Biochemist: The target is a DUF2787 domain-containing protein from Vibrio: MQTLSNLGIQPTIFPISKVLKSHLNERLSQYLQASNPAVLSPQTQSITFNFKDTSYTAEEGGFHPVEIMLKRTDSNQPWTLAYITDFAYLGRVYPELERCLDFDFQSGSCFLFPACYWQSLKNNKHASELYALWETAFLQYLEMDSYNQISVRLL

The starting minibinder is: MSSSSDSSEARKVKKRIIAVIKLFIIAWIQYFKRIKGSGDDPDSSDIFLFIVTHLRDPARYVRKMIREFVSDPSSEEEED

Here is the predicted structure of the unmutated complex.
């Protein structure tokens, strides 16, 4: 095992698991090992992970794409979880990939299909319970290699 | 020799099926605990919504894979 990156992700309004954080660290480390240089630039302020099942379609089903973004304001600041977004084909007439669940920790809001509006994360038992179920599912899908296209974008 | 490669893919499909089934069981257990404890409307429960919105697409994938295994004798896999 080469040197593993340690993102030191700050706590969130409701807990995210150490297992999820470990997966993000491992994916970043794998990406950096394939990069030149194989280190995270001090100027990098965002890391976006995208998890995709390329066989997922409205007709056949599959595993929802997921995007997770980490941010820091500068190289001296800790990383924070900006958002976790789950997408799905939800339309009936012209199904397009749309936001299904969005936990926006940066703004303190969430989008929870089928509600068609953003609501606060603060004191939101509904959101915290859905997140716990969602995280359990996502981690299972990761362990079973359900995403065949995983990408990392640094900005 | 090429059948060992097919066996590996079949093992991945089985693991995905098991994972989806486990998630259904976990979600239904949590759903019934919540209804028993609070008497919430079953149809408006966030756990019920999770089942019908987020487990729907993985479940459809599982149904497709089972269908393809049954229809294609050449895709039969070695157990263990």
């Amino acid at each position: 095992m080469q040197t593993l990156s340690n993102l030191g992700i700050q706590p969130t309004i409701f807990p995210i698991s150490k297992v999820l954080k470990s997966h993000l660290n491992e994916r970043l480390s794998q990406y950096l090992q394939a990069s030149n240089p194989a280190v995270l630039s001090p100027q990098t302020q965002s890391i976006t992970f995208n998890f995709k099942d390329t066989s997922y379609t409205a007709e056949e089903g599959g595993f929802h794409p997921v995007e997770i973004m980490l941010k820091r304001t500068d190289s001296n600041q800790p990383w924070t979880l900006a958002y976790i977004t789950d997408f799905a084909y939800l339309g009936r007439v012209y199904p397009e990939l749309e936001r299904c669940l969005d936990f926006d920790f940066q703004s303190g809001s969430c989008f929870l299909f089928p509600a068609c509006y953003w609501q606060s994360l603060k004191n939101n038992k509904h959101a915290s319970e859905l997140y716990a179920l969602w995280e359990t599912a996502f981690l299972q899908y990761l362990e079973m290699d359900s995403y065949n296209q995983i990408s990392v974008r640094l900005l | 020799m090429s059948s060992s490669s097919d066996s590996s893919e079949a093992r991945k499909v089985k693991k995905r099926i098991i994972a989806v089934i486990k998630l259904f069981i976990i979600a239904w257990i949590q759903y019934f605990k919540r209804i028993k404890g609070s008497g919430d409307d079953p149809d408006s429960s966030d756990i019920f919504l999770f089942i019908v919105t987020h487990l729907r697409d993985p479940a459809r994938y599982v149904r497709k894979m089972i269908r393809e295994f049954v229809s294609d004798p050449s895709s039969e896999e070695e157990e263990d």

Structural biologist: Every structure and outcome here is a computed prediction, with no binding measurements behind it.

Biochemist: With R16A/L49Y, would the binder hold the target more firmly?

Structural biologist: No, the predicted hold is similar. Binder A16 gives up arginine's packing on target F63 and S146 and its hydrogen bond to the D145 backbone, while binder Y49 keeps leucine's contact with target P114. Those arginine contacts seem dispensable, and the starting design remains the incumbent.

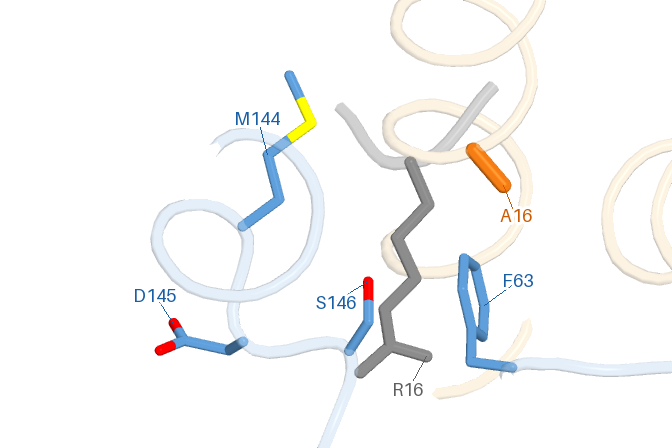
R16A near target F63, D145 and S146, with the old side chain gray, the new one orange and target residues blue. Each close-up shows one of several predicted models, with close polar atoms joined by dashes; the text counts only contacts that most of the models share.

Biochemist: Could F24K/Y61N boost binding?

Structural biologist: No, predicted binding drops sharply, and the mutant has no reliable placement. In the incumbent, binder F24 makes no steady contact, but Y61 lies against target G62 and F63. Losing that ring may be the cost, though the swaps aren't separated.

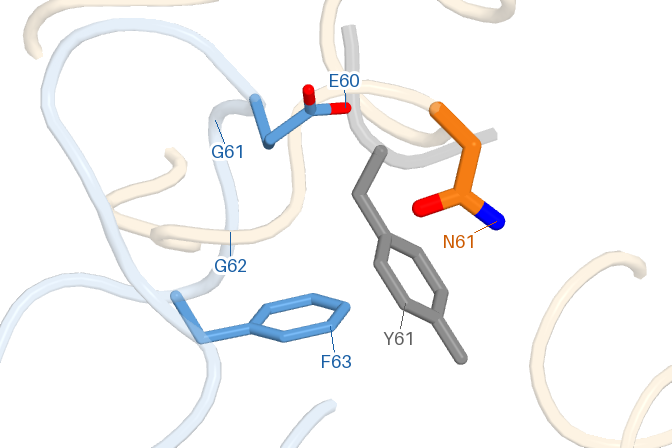
Y61N overlaid on the incumbent's pose, near target G62 and F63.

Biochemist: Is K15A/L23E a stronger binder?

Structural biologist: No, it's predicted to be weaker, with an uncertain pose. In the incumbent, binder K15 touches target M144, and L23 nestles against target T136, A137, Q140 and Y141. Burying a charge there is plausibly costly.

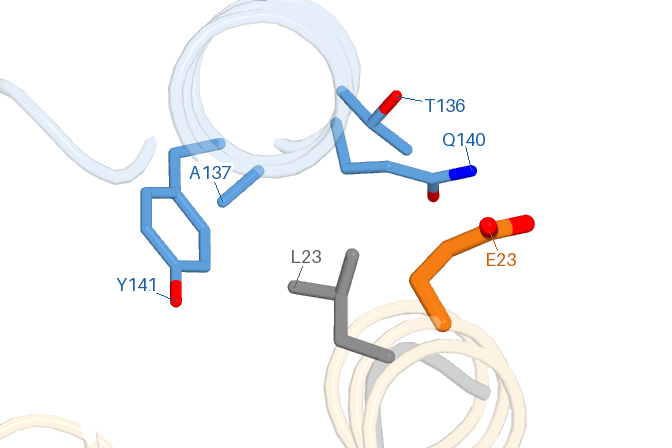
L23E overlaid on the incumbent's pose, near target T136, A137, Q140 and Y141.

Biochemist: Would T53N/K64L give a firmer hold?

Structural biologist: No, about the same in the model, so the incumbent stays. Binder residue 53 still meets target F113, and binder residue 64 still meets target E60. Lysine formed no salt bridge there, so perhaps little is lost.

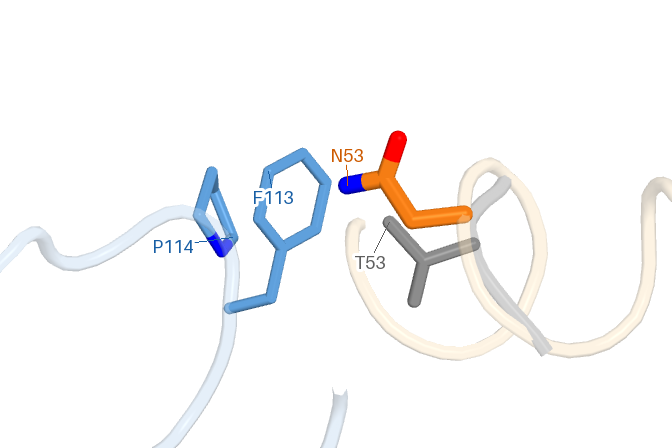
T53N beside target F113 and P114.

Biochemist: Could P58L/R60L improve binding?

Structural biologist: Yes, predicted binding improves, making this the incumbent. Binder L58 keeps proline's contact with target F63 and may steady the second helix. Binder L60 trades hydrogen bonds to the backbone of target A58 and E59 for packing on target E60 and G61. The pose shifts too, so neither swap earns sole credit.

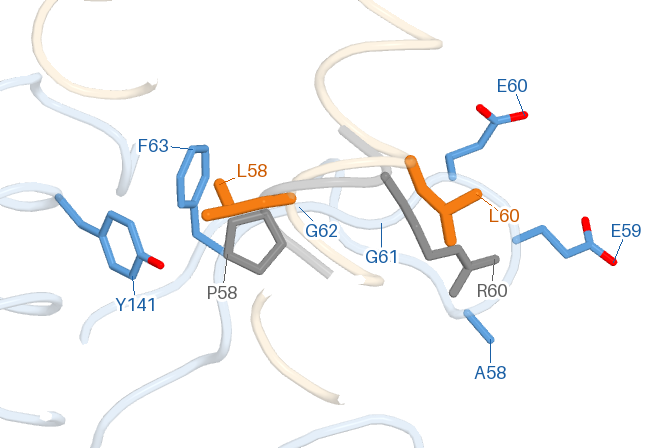
P58L/R60L beside the target loop from A58 to F63.

Biochemist: Does S44E/R63V bind more strongly?

Structural biologist: No, it's predicted to be weaker. Binder residue 44 has no steady contact either way, and V63 loses only arginine's graze of target E59. Binder R16 also loses a hydrogen bond to target Q140. Extra negative charge might matter, but the local contacts explain little.

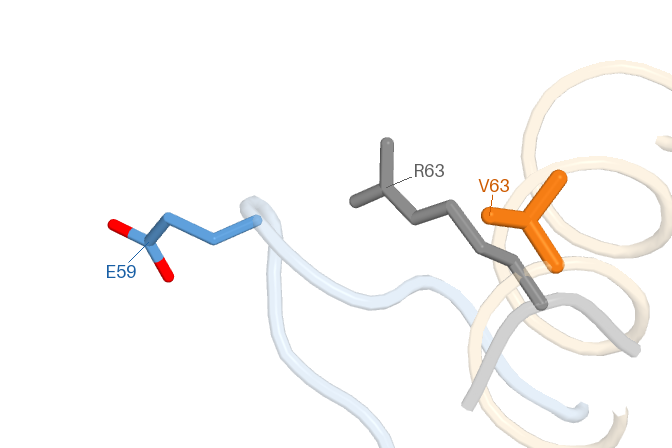
R63V near target E59.

Biochemist: Would the binder grip more firmly with Q30E/D43E?

Structural biologist: No, less firmly in the prediction. Binder E30 gains only a brush with target L133, a poor partner for a charge. Binder E43 still touches target H126 but lacks the backbone hydrogen bond seen with aspartate. Either could contribute.

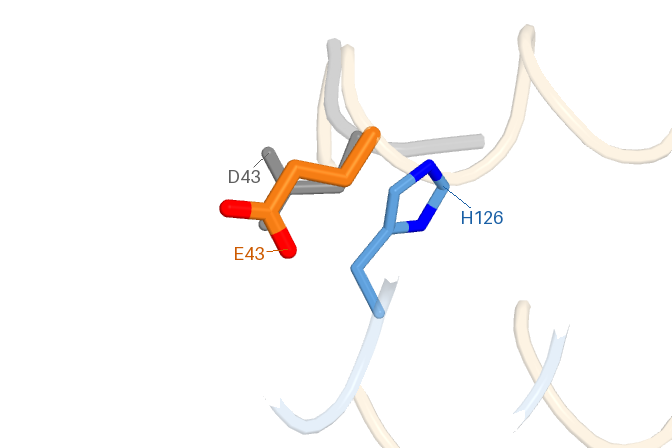
D43E beside target H126.

Biochemist: Could L23E/H54Q/L60E boost binding?

Structural biologist: No, predicted binding falls steeply, leaving no dependable pose. In the incumbent, binder L23 rests on target L133, T136 and A137, binder H54 hydrogen-bonds to target H64, and binder L60 lies on target E60 and G61. The glutamates would put charge against a greasy patch and beside another acid, both plausible penalties.

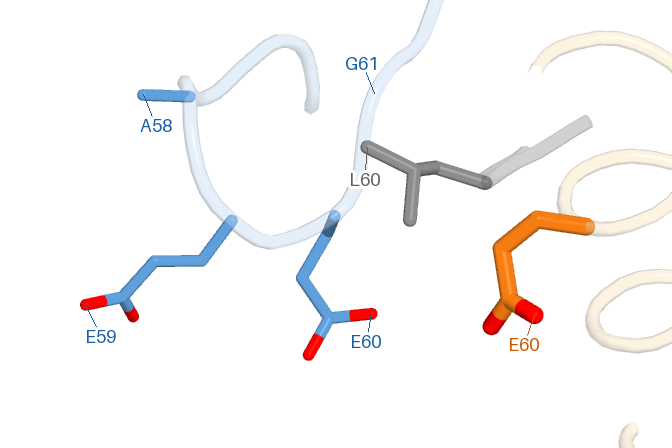
L60E overlaid on the incumbent's pose, near target E59, E60 and G61.

Biochemist: Is I17R/I47L a stronger binder?

Structural biologist: Yes, it's predicted to be stronger and becomes the incumbent. Binder R17 packs on target M144 as isoleucine did, and adds a hydrogen bond to its backbone. Binder L47 loses isoleucine's contact with target H126. The pose shifts, bringing binder V20, I21 and F24 onto target M144, F63 and T136 respectively, so the gain may be spread out.

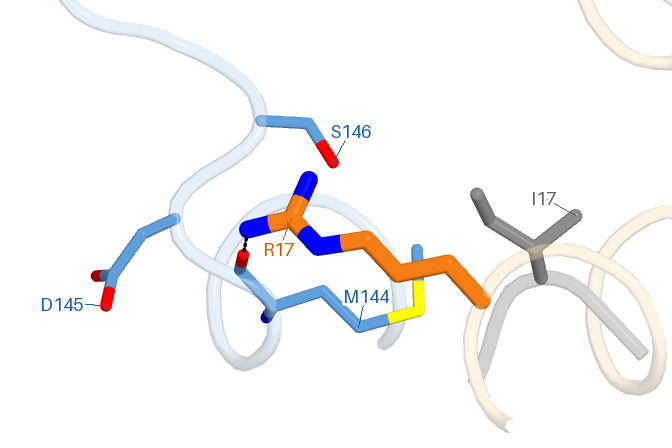
I17R beside target M144, D145 and S146.

Biochemist: Would S38E/D46A tighten the hold?

Structural biologist: No, the modelled hold loosens. Binder S38 hydrogen-bonds to target H126, whereas E38 only skims K125 and H126. Binder A46 keeps aspartate's contacts with target P114 and A115 but loses C116. Both losses could count.

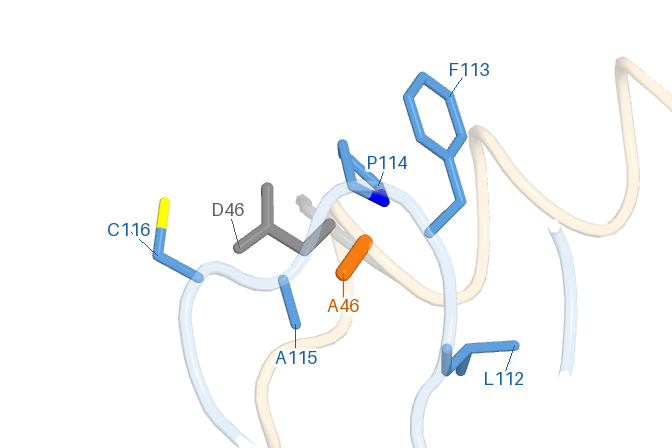
D46A near target P114, A115 and C116.

Biochemist: Could S38E/D43E/F50V improve binding?

Structural biologist: Yes, predicted binding improves, and this takes over as incumbent. Binder V50 keeps phenylalanine's contacts with target L101, L112 and L130, exchanging C100 for F113. Binder E38 now retains the hydrogen bond to target H126, and E43, where aspartate had no steady contact, grazes Q119 and H126. Both glutamate swaps appeared in weaker mutants, which hints that the smaller valine seats the helix better, though nothing isolates it.

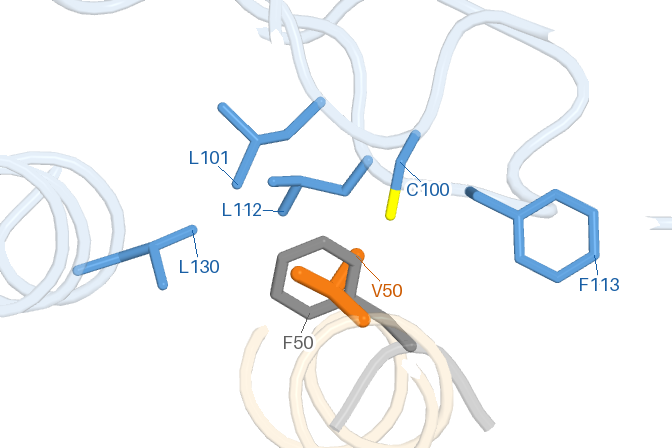
F50V among target C100, L101, L112, F113 and L130.

Biochemist: Is I35Y/R67N stronger?

Structural biologist: No, weaker by prediction. Binder Y35 loses isoleucine's packing on target H126, and N67 loses arginine's salt bridge to target E60. Binder K64 picks up a bridge to that glutamate, apparently without making up the loss.

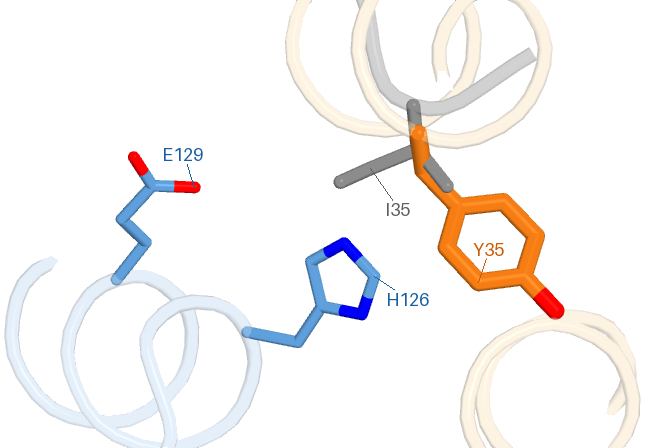
I35Y near target H126 and E129.

Biochemist: With F24K/D46A, would the binder hold more firmly?

Structural biologist: No, the predicted hold is similar, so the incumbent stands. Binder K24 loses target T136 but keeps A137 and Q140, perhaps because its carbon chain partly replaces the ring. Binder A46 trades a hydrogen bond with target Q119 for packing on L112. Both swaps appeared in weaker mutants, so their partners or the surrounding pose probably mattered there.

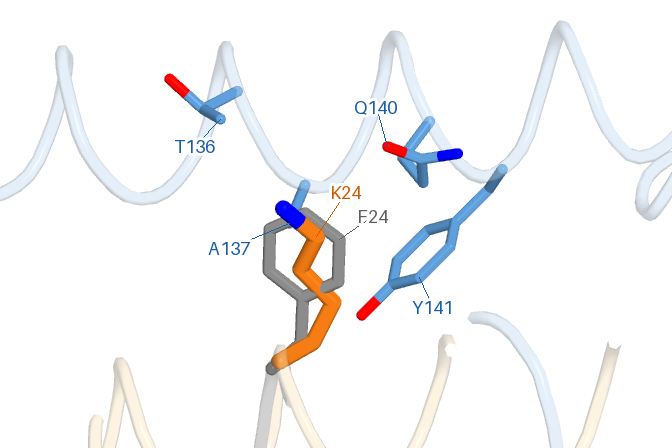
F24K near target T136, A137 and Q140.

Biochemist: Could Y31R/E77K boost binding?

Structural biologist: No, predicted binding declines. Binder Y31 packs on target E129, L130 and L133 and hydrogen-bonds to the H126 and L130 backbone. Arginine still reaches H126 and L133 and gains a salt bridge to E129, but loses L130. Binder residue 77 has no steady contact either way, suggesting that the ring's fit outweighs the charge pair.

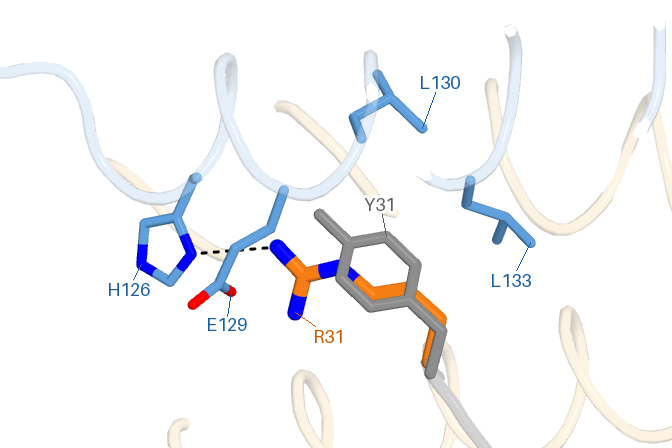
Y31R beside target H126, E129, L130 and L133.

Biochemist: Does R17L/V50M bind more strongly?

Structural biologist: No, it's predicted to be far weaker. Binder L17 cannot make arginine's hydrogen bond to the target M144 backbone and loses contact. Binder M50 keeps target L101 and L130 but loses L112 and F113. Binder I21 also leaves target F63 and M144, so both helices seem unsettled.

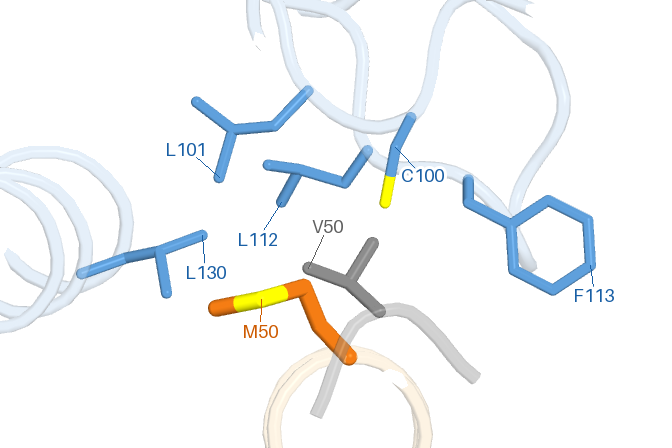
V50M near target L101, L112, F113 and L130.

Biochemist: Would A27I/L47F give a firmer hold?

Structural biologist: No, about the same in the model, and the incumbent stays. Binder residue 27 only grazes target L133 either way. Binder L47 by now packs on target L112, H126 and L130, and phenylalanine adds A127. The bulk seems tolerated without clear benefit.

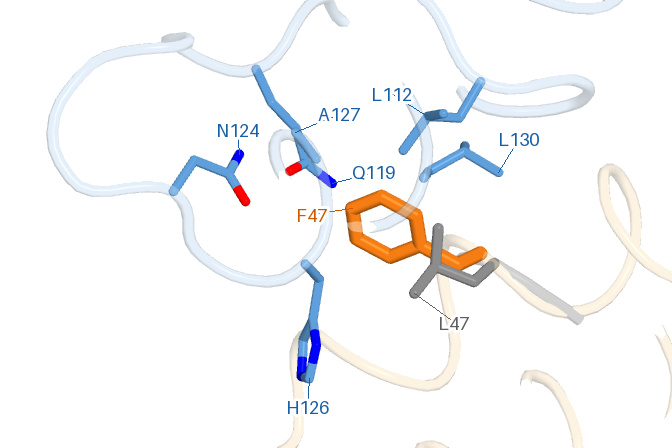
L47F among target L112, H126, A127 and L130.

Biochemist: Which design is best overall?

Structural biologist: The one carrying I17R/S38E/D43E/I47L/F50V/P58L/R60L, predicted to bind far better than the start, with a confidently modelled interface: MSSSSDSSEARKVKKRRIAVIKLFIIAWIQYFKRIKGEGDDPESSDLFLVIVTHLRDLALYVRKMIREFVSDPSSEEEED

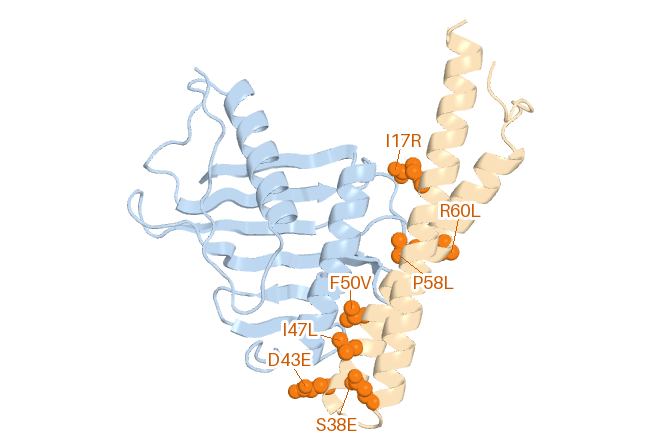
The final complex, with the target pale blue, the binder pale orange and side chains changed from the start as orange spheres.

Biochemist: What does this target want from a binder?

Structural biologist: The predictions favor a hydrophobic centre with polar anchors around it, though grouped swaps leave individual credit uncertain. On the binder's first helix, that means R17 bonding to the target M144 backbone, nonpolar V20 and I21 against M144, and aromatic W28 and Y31 over target L130 and L133. Binder R34 pairs with target E129, while I35 and E38 meet target H126.

On the second helix, they favor leucine or phenylalanine at 47 and compact valine at 50, against target L112 and L130. Binder H54 and D57 hydrogen-bond to target H64, binder L60 and Y61 cover the target loop from E60 to F63, and binder R67 pairs with target E60.

They argue against glutamate at binder positions 23 or 60, losing the rings at 31 or 61, and combining leucine at 17 with methionine at 50. Extra bulk or a new salt bridge seems no substitute for keeping the central packing intact.